Researcher: The target is the beta/gamma crystallin 'Greek key' domain-containing protein from Aspergillus: MRLALSFAASALLVTLTAAAPQAQPAPKVTIYNKGEYKGEQVTFAAKGECKSIAPRIESISIPGKSDVWCQVFNNRECQGEGGRVIVDSVAQFSVEEVYPAVICNVFRD

The starting antibody Fv is: VH: EVKLEESGGGLVQPGGSMKLSCVASGFTLSHFFMNWVRQSPEKGLEWVAEILLKSYGYGTHYAESVKGRFTISRDDSKSSVYLQMNNLRPEDTGIYYCTRLSIHGFSYWGQGTLVTVSA VL: DIVLTQSPASLAVSLGQRATISCRASESIDKYSNADLNWFQQKPGQPPKLLIYSTSNLNSGVPARFSGSGSGTDFSLNIHPMEEDDIAMYFCQQHRIGSYTFGGGTKLEIK

In silico complex, binder last:
């Protein structure tokens, strides 16, 4: 007959704290200063940080079926407009594509 | 020169349908995620829809206010992005911009196309 | 969704003086080195133009009299010195994948 508006609900209103967003281990990306995934390399998590390699990126390895997307930059500071979006591994950037740096993020959030 | 040119706007009655087009030039469309953003005096700037690359199966995202009524699509061979709008409402009235997404934000915008939904 | 609240809605500033526009987020948006908080300028009859990205980085071609700052939930756009060319609407924008939101805008005028 009566709606049980439980005042205990207000006292027990545990804010179900959605657990602070658990940092999923972000997928790892590797950039190389030679084509075909050779030469010096830098491996980093896709966490939105600017990463660079001298003299330029010639290949980049992105985990298959990942939510990673990257954008390459014509400067080491990742400033301004980036070049093309990179979502799959690139075995060789062309000689016209001079990108010393990259930012990678995960797509999800 | 990066250019985005929207077309297809106009006057439409509530409940009607309309398809917007965005033609890209000066860059390779298939290399970029693309979005629609609209603007009205009442709601200001409002993101509408996003379309990803072919390697993501052309996955899409929608603002809650348009979900189920609007469909974003692309034809990379025609350097074009589209927005199919169904069951239009007066609150959908505004200028619709096609935008290119960079990792820093919406850096290139078209001039927009006006959509007016009015009885 | 993150709500961005701009203040003031309208601001009049004398030439040569400092204009300051505030943007407050409904929850903290800092999670890396800089927040994904952008600023746009829109002049009459034009689309928005990206001024500042990641809180404080000037976009290419933007004059040095524009600056951005802030962290957590509180962000500001600063214009000093104010010039006639700066009469426009200004919007803050949260740039986070899966959720793009804009502030309500601030109209900036002379005097």

Where do they meet?

Modeller: Heavy-chain loops cover the target's strand residues Trp69, Gln71, Phe73 and Val85 and loop residues Glu81, Val87 and Phe107. The light chain reaches Lys47, Trp69 and Phe107. Numbering is sequential along each chain. All structures and outcomes here are predictions, untested by experiment.

Researcher: What does light-chain p.Asp36Tyr do? This CDR-L1 aspartate has no stable contact.

Modeller: The candidate ranks better and becomes the incumbent. Tyrosine hydrogen-bonds to target Asn105, probably bridging a gap too wide for aspartate, although light-chain Tyr32 leaves target Lys47.

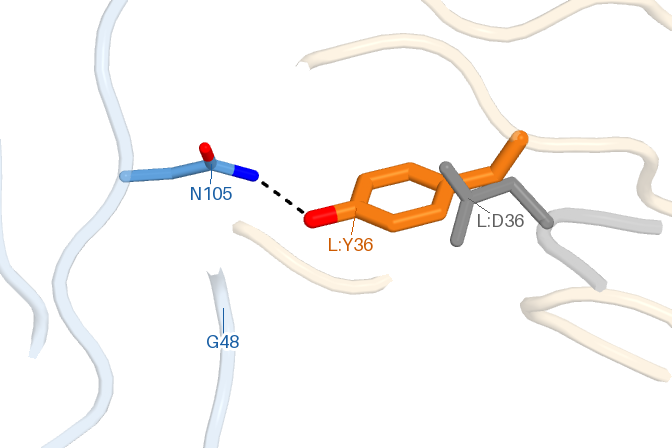
Light-chain p.Asp36Tyr near target Gly48 and Asn105, with the old side chain gray, the new orange and the target blue. Throughout, dashed lines are the polar contacts of just the one model drawn; a bond that most other predictions lack is treated as absent in the text.

Researcher: And heavy-chain p.Phe33Val, in CDR-H1? The ring lies against target Trp69, Val85 and Val87.

Modeller: The calculation strongly disfavors it. The pose shifts, and valine rests only on target Phe107. It seems too small to fill this hydrophobic patch.

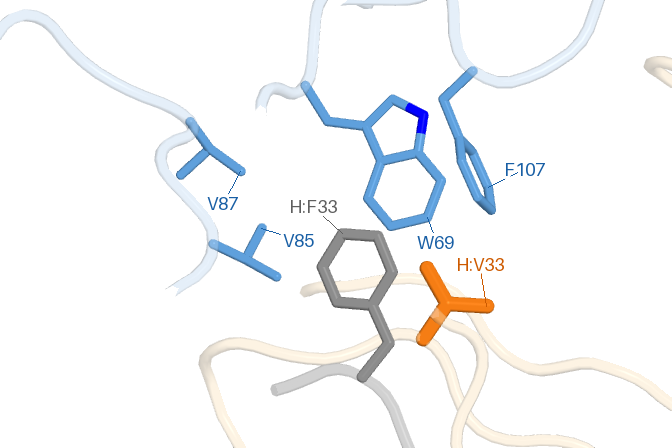
Heavy-chain p.Phe33Val with target Trp69, Val85, Val87 and Phe107.

Researcher: Heavy-chain Ser102 in CDR-H3 grazes target Trp69, Gln71 and Glu81. What about p.Ser102Trp?

Modeller: That ranks far worse. Tryptophan meets target Phe73, but heavy-chain His104 loses that ring, and heavy-chain Tyr56 loses its hydrogen bond to target Val68. The added bulk probably disturbs existing contacts.

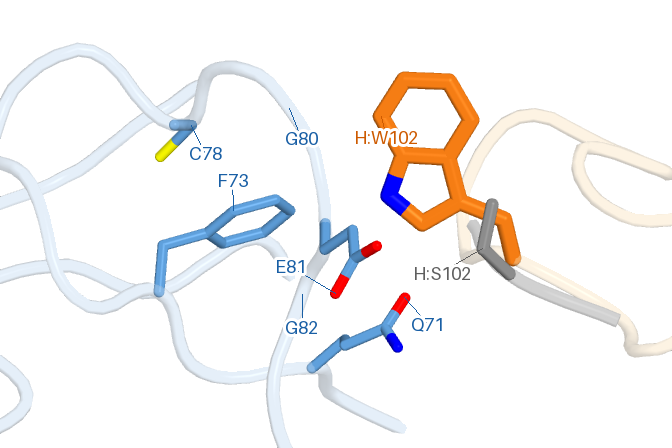
Heavy-chain p.Ser102Trp with target Gln71, Phe73 and Glu81.

Researcher: How does light-chain p.Asn34Asp fare? This CDR-L1 asparagine touches target Val106 and hydrogen-bonds to its backbone.

Modeller: The ranking is about the same, so the incumbent stays. Aspartate bonds to the backbone of target Arg108 instead, apparently an even trade.

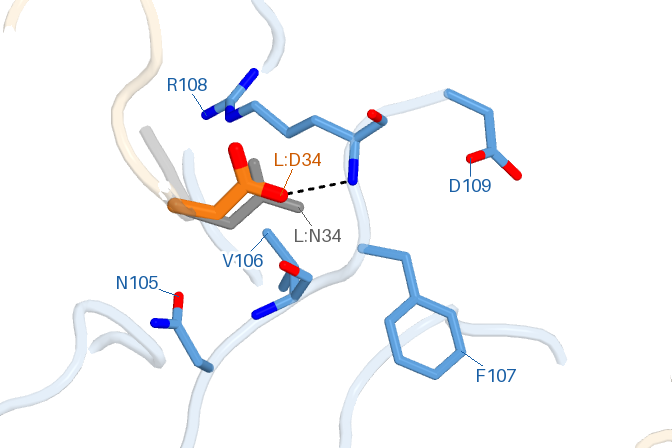
Light-chain p.Asn34Asp with target Val106 and Arg108.

Researcher: Consider heavy-chain p.Phe33Lys + p.Leu52Arg with light-chain p.Tyr32Phe. Phe33 covers its hydrophobic patch, Leu52 in CDR-H2 meets target Phe107, and Tyr32 in CDR-L1 brushes target Asp109.

Modeller: The combination is heavily disfavored. On the target, lysine touches Trp69 and Phe107, arginine Phe107, and phenylalanine Ala26 and Lys47. Putting charges on a nonpolar surface may be costly, and losing heavy-chain Phe33 hurts even alone, but these edits cannot be separated.

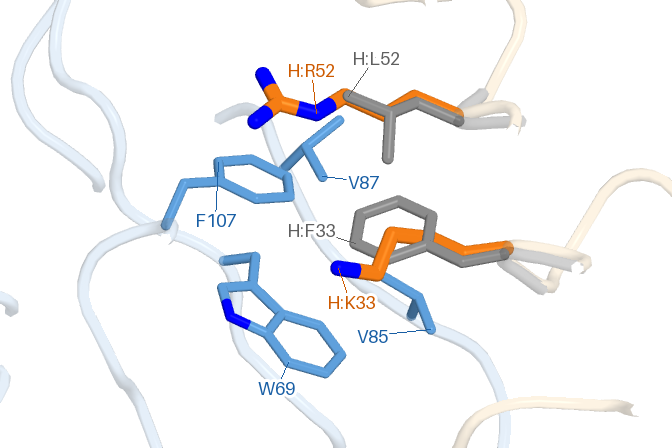
Heavy-chain p.Phe33Lys + p.Leu52Arg with target Trp69, Val85, Val87 and Phe107.

Researcher: What of heavy-chain p.Tyr108Phe? This CDR-H3 tyrosine leans on target Glu81.

Modeller: The calculation is indifferent, and the edit is dropped. Phenylalanine keeps the contact, so the hydroxyl seems dispensable.

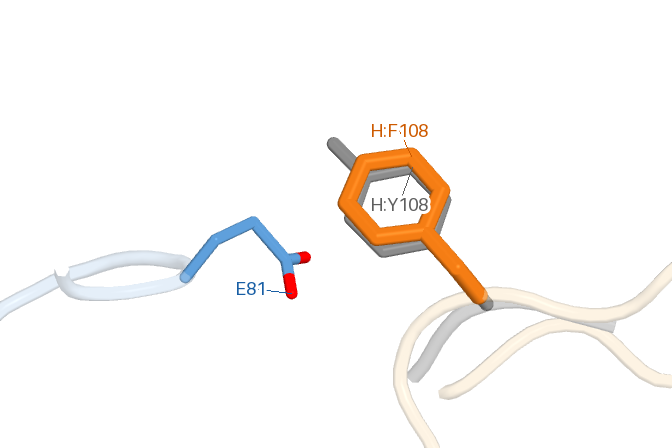
Heavy-chain p.Tyr108Phe beside target Glu81.

Researcher: Take heavy-chain p.Tyr56Pro + p.Leu101Arg with light-chain p.Arg96Lys. Tyr56 in CDR-H2 bonds to the target's Val68 backbone and touches Val87 and Phe107. Leu101 in CDR-H3 rests on target Trp69, and Arg96 in CDR-L3 skims target Asp109.

Modeller: This candidate ranks worse. Proline makes no lasting contact, arginine stays on Trp69, and lysine just reaches target Arg108. The pose moves, and light-chain Tyr36 loses its hydrogen bond. Proline's inability to donate a hydrogen bond may contribute, though no edit is isolated.

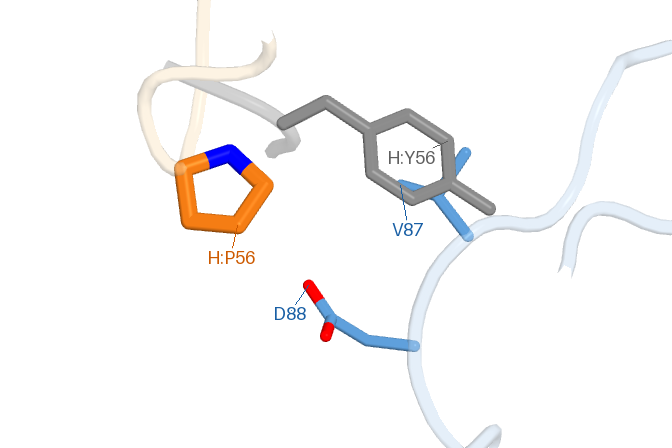
Heavy-chain p.Tyr56Pro near target Val87 and Asp88, with the old binder overlaid on the new pose.

Researcher: And light-chain p.Asn34Lys, replacing the asparagine that bonds to target Val106?

Modeller: The calculation favors it, making it the incumbent. Lysine bonds to the backbone of target Gly48, plausibly through its longer reach. Light-chain Tyr32 regains target Lys47 and heavy-chain Glu50 meets target Phe107, while heavy-chain Tyr56 and light-chain Ile97 lose some packing.

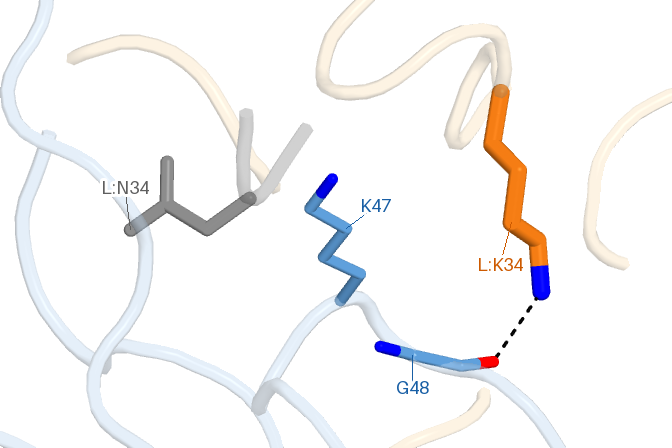
Light-chain p.Asn34Lys near target Lys47 and Gly48, with the old binder overlaid on the new pose.

Researcher: What about heavy-chain p.Phe32Ile + p.Ile103Val with light-chain p.Tyr100Phe? Phe32 in CDR-H1 lies on target Gly83. Ile103 in CDR-H3 nestles among the target's Trp69, Gln71, Phe73 and Ile103 to Asn105, its backbone bonding to Gln71. Tyr100 in CDR-L3 grazes target Phe107.

Modeller: Together they rank much worse. Isoleucine hardly reaches the target, and valine keeps the backbone bond but packs less widely. Phenylalanine meets target Arg108. Reduced heavy-chain packing is a plausible cause, though the blame cannot be divided.

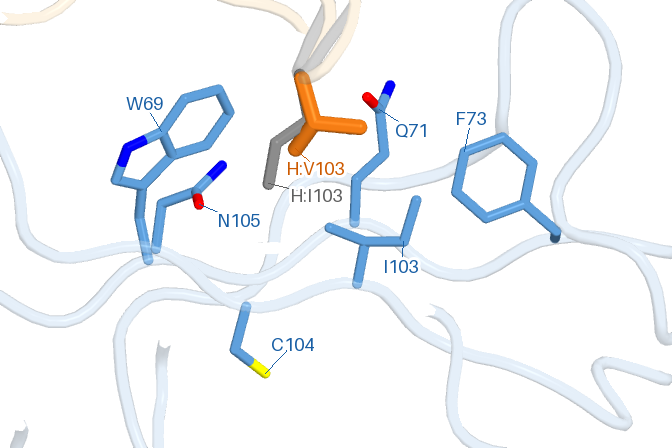
Heavy-chain p.Ile103Val with target Trp69, Gln71, Phe73 and Ile103.

Researcher: How about heavy-chain p.Phe32Thr alone, replacing the ring over target Gly83?

Modeller: It is strongly disfavored. Threonine only brushes target Val85, and heavy-chain Leu53 loses target Val87. Glycine leaves backbone exposed, which a flat ring probably covers better than a short, branched side chain.

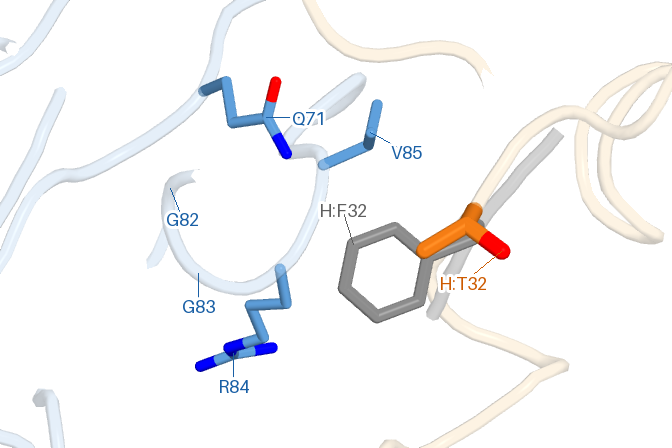
Heavy-chain p.Phe32Thr with target Gly83 and Val85.

Researcher: And heavy-chain p.Phe32Trp with light-chain p.Asp30Glu + p.Lys31Arg? Phe32 covers target Gly83. In CDR-L1, Asp30 has no regular partner, and Lys31 forms a salt bridge with target Asp109.

Modeller: The candidate ranks better, and all these edits carry forward. Tryptophan lies against target Gln71 and Glu81, glutamate stays free, and arginine keeps the bridge. Light-chain Gly98 gains a backbone bond to Asp109. The broader ring may help, but the gain belongs to the set.

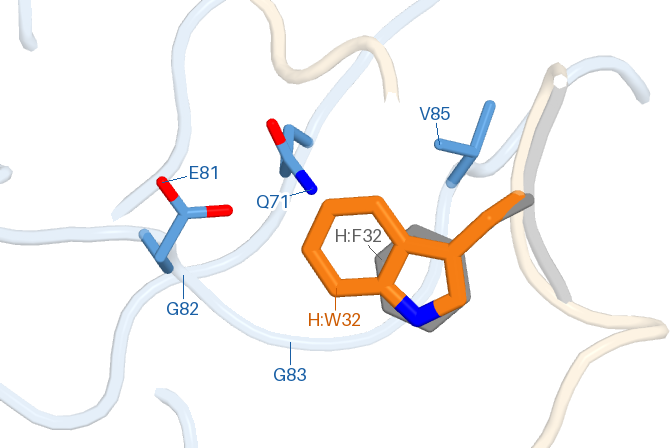
Heavy-chain p.Phe32Trp with target Gln71, Glu81 and Gly83, the old binder overlaid on the new pose.

Researcher: Consider heavy-chain p.Ser55Gly + p.Tyr56Lys with light-chain p.Tyr32Glu. Ser55 in CDR-H2 skims target Val87 and Asp88, and Tyr56 contacts target Val68 and Val87. Tyr32 touches target Ala26 and Lys47 and bonds to the Gln24 backbone.

Modeller: This set is favored and becomes the incumbent. Glycine remains marginal, lysine keeps Val87 and bonds to the target's Ser66 backbone, and glutamate forms a salt bridge with Lys47. That charge pairing could explain the gain, though it is never tested alone.

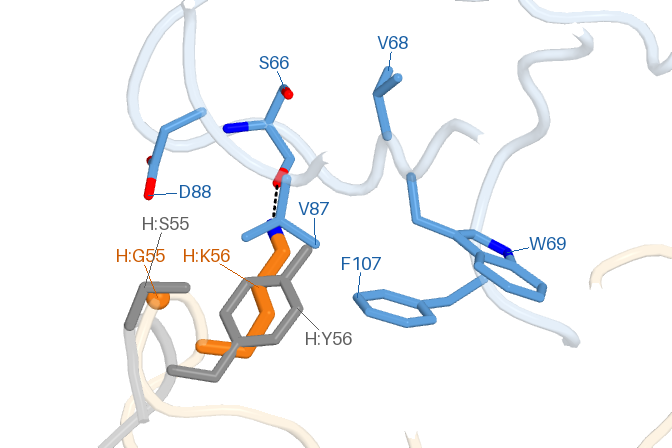
Heavy-chain p.Ser55Gly + p.Tyr56Lys with target Ser66, Val68, Val87 and Asp88.

Researcher: What does heavy-chain p.Tyr108Ala do, removing the ring beside target Glu81?

Modeller: The ranking hardly moves, and the incumbent stands. Alanine barely reaches Glu81, suggesting that this packing matters little.

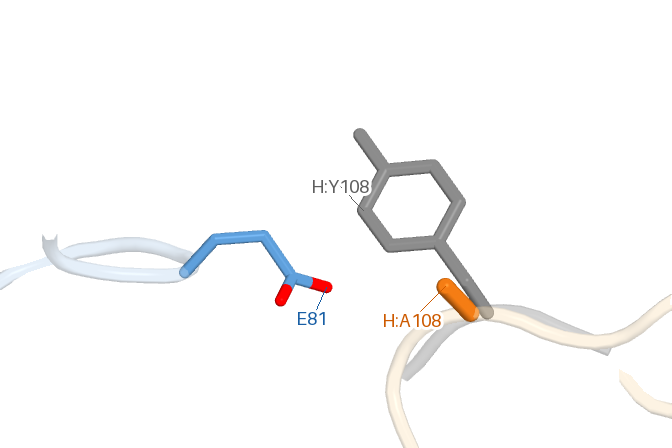
Heavy-chain p.Tyr108Ala beside target Glu81.

Researcher: And heavy-chain p.Tyr108Phe on this incumbent, where tyrosine still leans on target Glu81?

Modeller: It ranks about level and is not kept. Phenylalanine only grazes Glu81, consistent with a tolerant position.

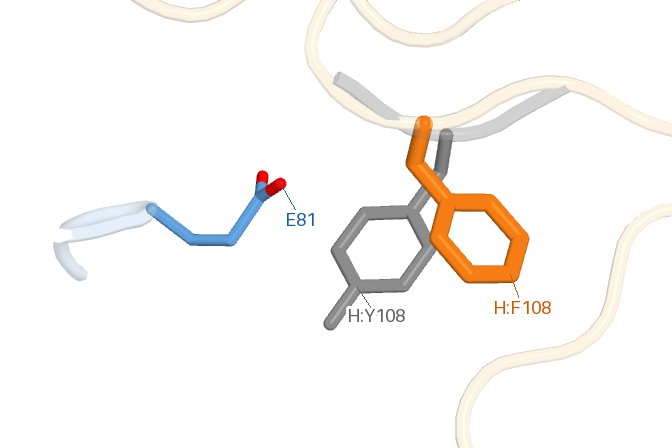
Heavy-chain p.Tyr108Phe with target Glu81.

Researcher: What about heavy-chain p.Leu53Trp + p.Ile103Ser with light-chain p.Arg31Lys? Leu53 in CDR-H2 touches target Val85 and Val87, Ile103 sits among target Trp69, Gln71 and Phe73, and Arg31 pairs with target Asp109.

Modeller: The calculation disfavors it by a wide margin. Tryptophan keeps only Val87. Serine adds a hydrogen bond to Gln71 but loses both aromatic neighbors. Lysine loses the salt bridge, and CDR-L3 bonds to target Arg108 and Asp109 disappear. Any of these losses could contribute.

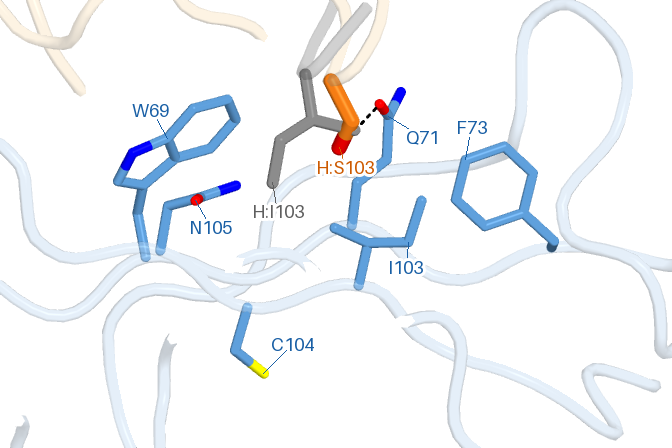
Heavy-chain p.Ile103Ser with target Trp69, Gln71, Phe73 and Ile103.

Researcher: Which design is best overall?

Modeller: The one carrying heavy-chain p.Phe32Trp + p.Ser55Gly + p.Tyr56Lys and light-chain p.Asp30Glu + p.Lys31Arg + p.Tyr32Glu + p.Asn34Lys + p.Tyr36 in place of aspartate. It ranks far better than the start, with a confidently predicted interface: VH: EVKLEESGGGLVQPGGSMKLSCVASGFTLSHWFMNWVRQSPEKGLEWVAEILLKGKGYGTHYAESVKGRFTISRDDSKSSVYLQMNNLRPEDTGIYYCTRLSIHGFSYWGQGTLVTVSA VL: DIVLTQSPASLAVSLGQRATISCRASESIERESKAYLNWFQQKPGQPPKLLIYSTSNLNSGVPARFSGSGSGTDFSLNIHPMEEDDIAMYFCQQHRIGSYTFGGGTKLEIK

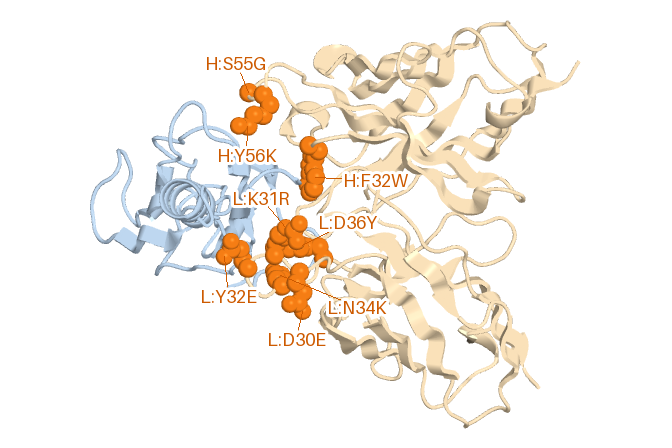
The final complex, with the target pale blue, the binder pale orange and the changed side chains as orange spheres.

Researcher: What does this target want from a binder?

Modeller: The predictions favor a hydrophobic heavy-chain core: Phe33 against target Trp69, Val85 and Val87, a large aromatic at position 32 over target Gln71 and Gly83, and probably Ile103 between target Trp69 and Phe73.

Around that core they favor polar light-chain partners, with Tyr36 bonding to target Asn105 and Lys34 to the target's Gly48 backbone. Light-chain Glu32 and Arg31 complement target Lys47 and Asp109, and heavy-chain Lys56 reaches target Ser66, though these are supported only in combination. Heavy-chain position 108 is tolerant.

The predictions disfavor shrinking heavy-chain position 32 or 33 and crowding heavy-chain position 102 with tryptophan. Less certainly, they argue against charged or small polar replacements in the hydrophobic core.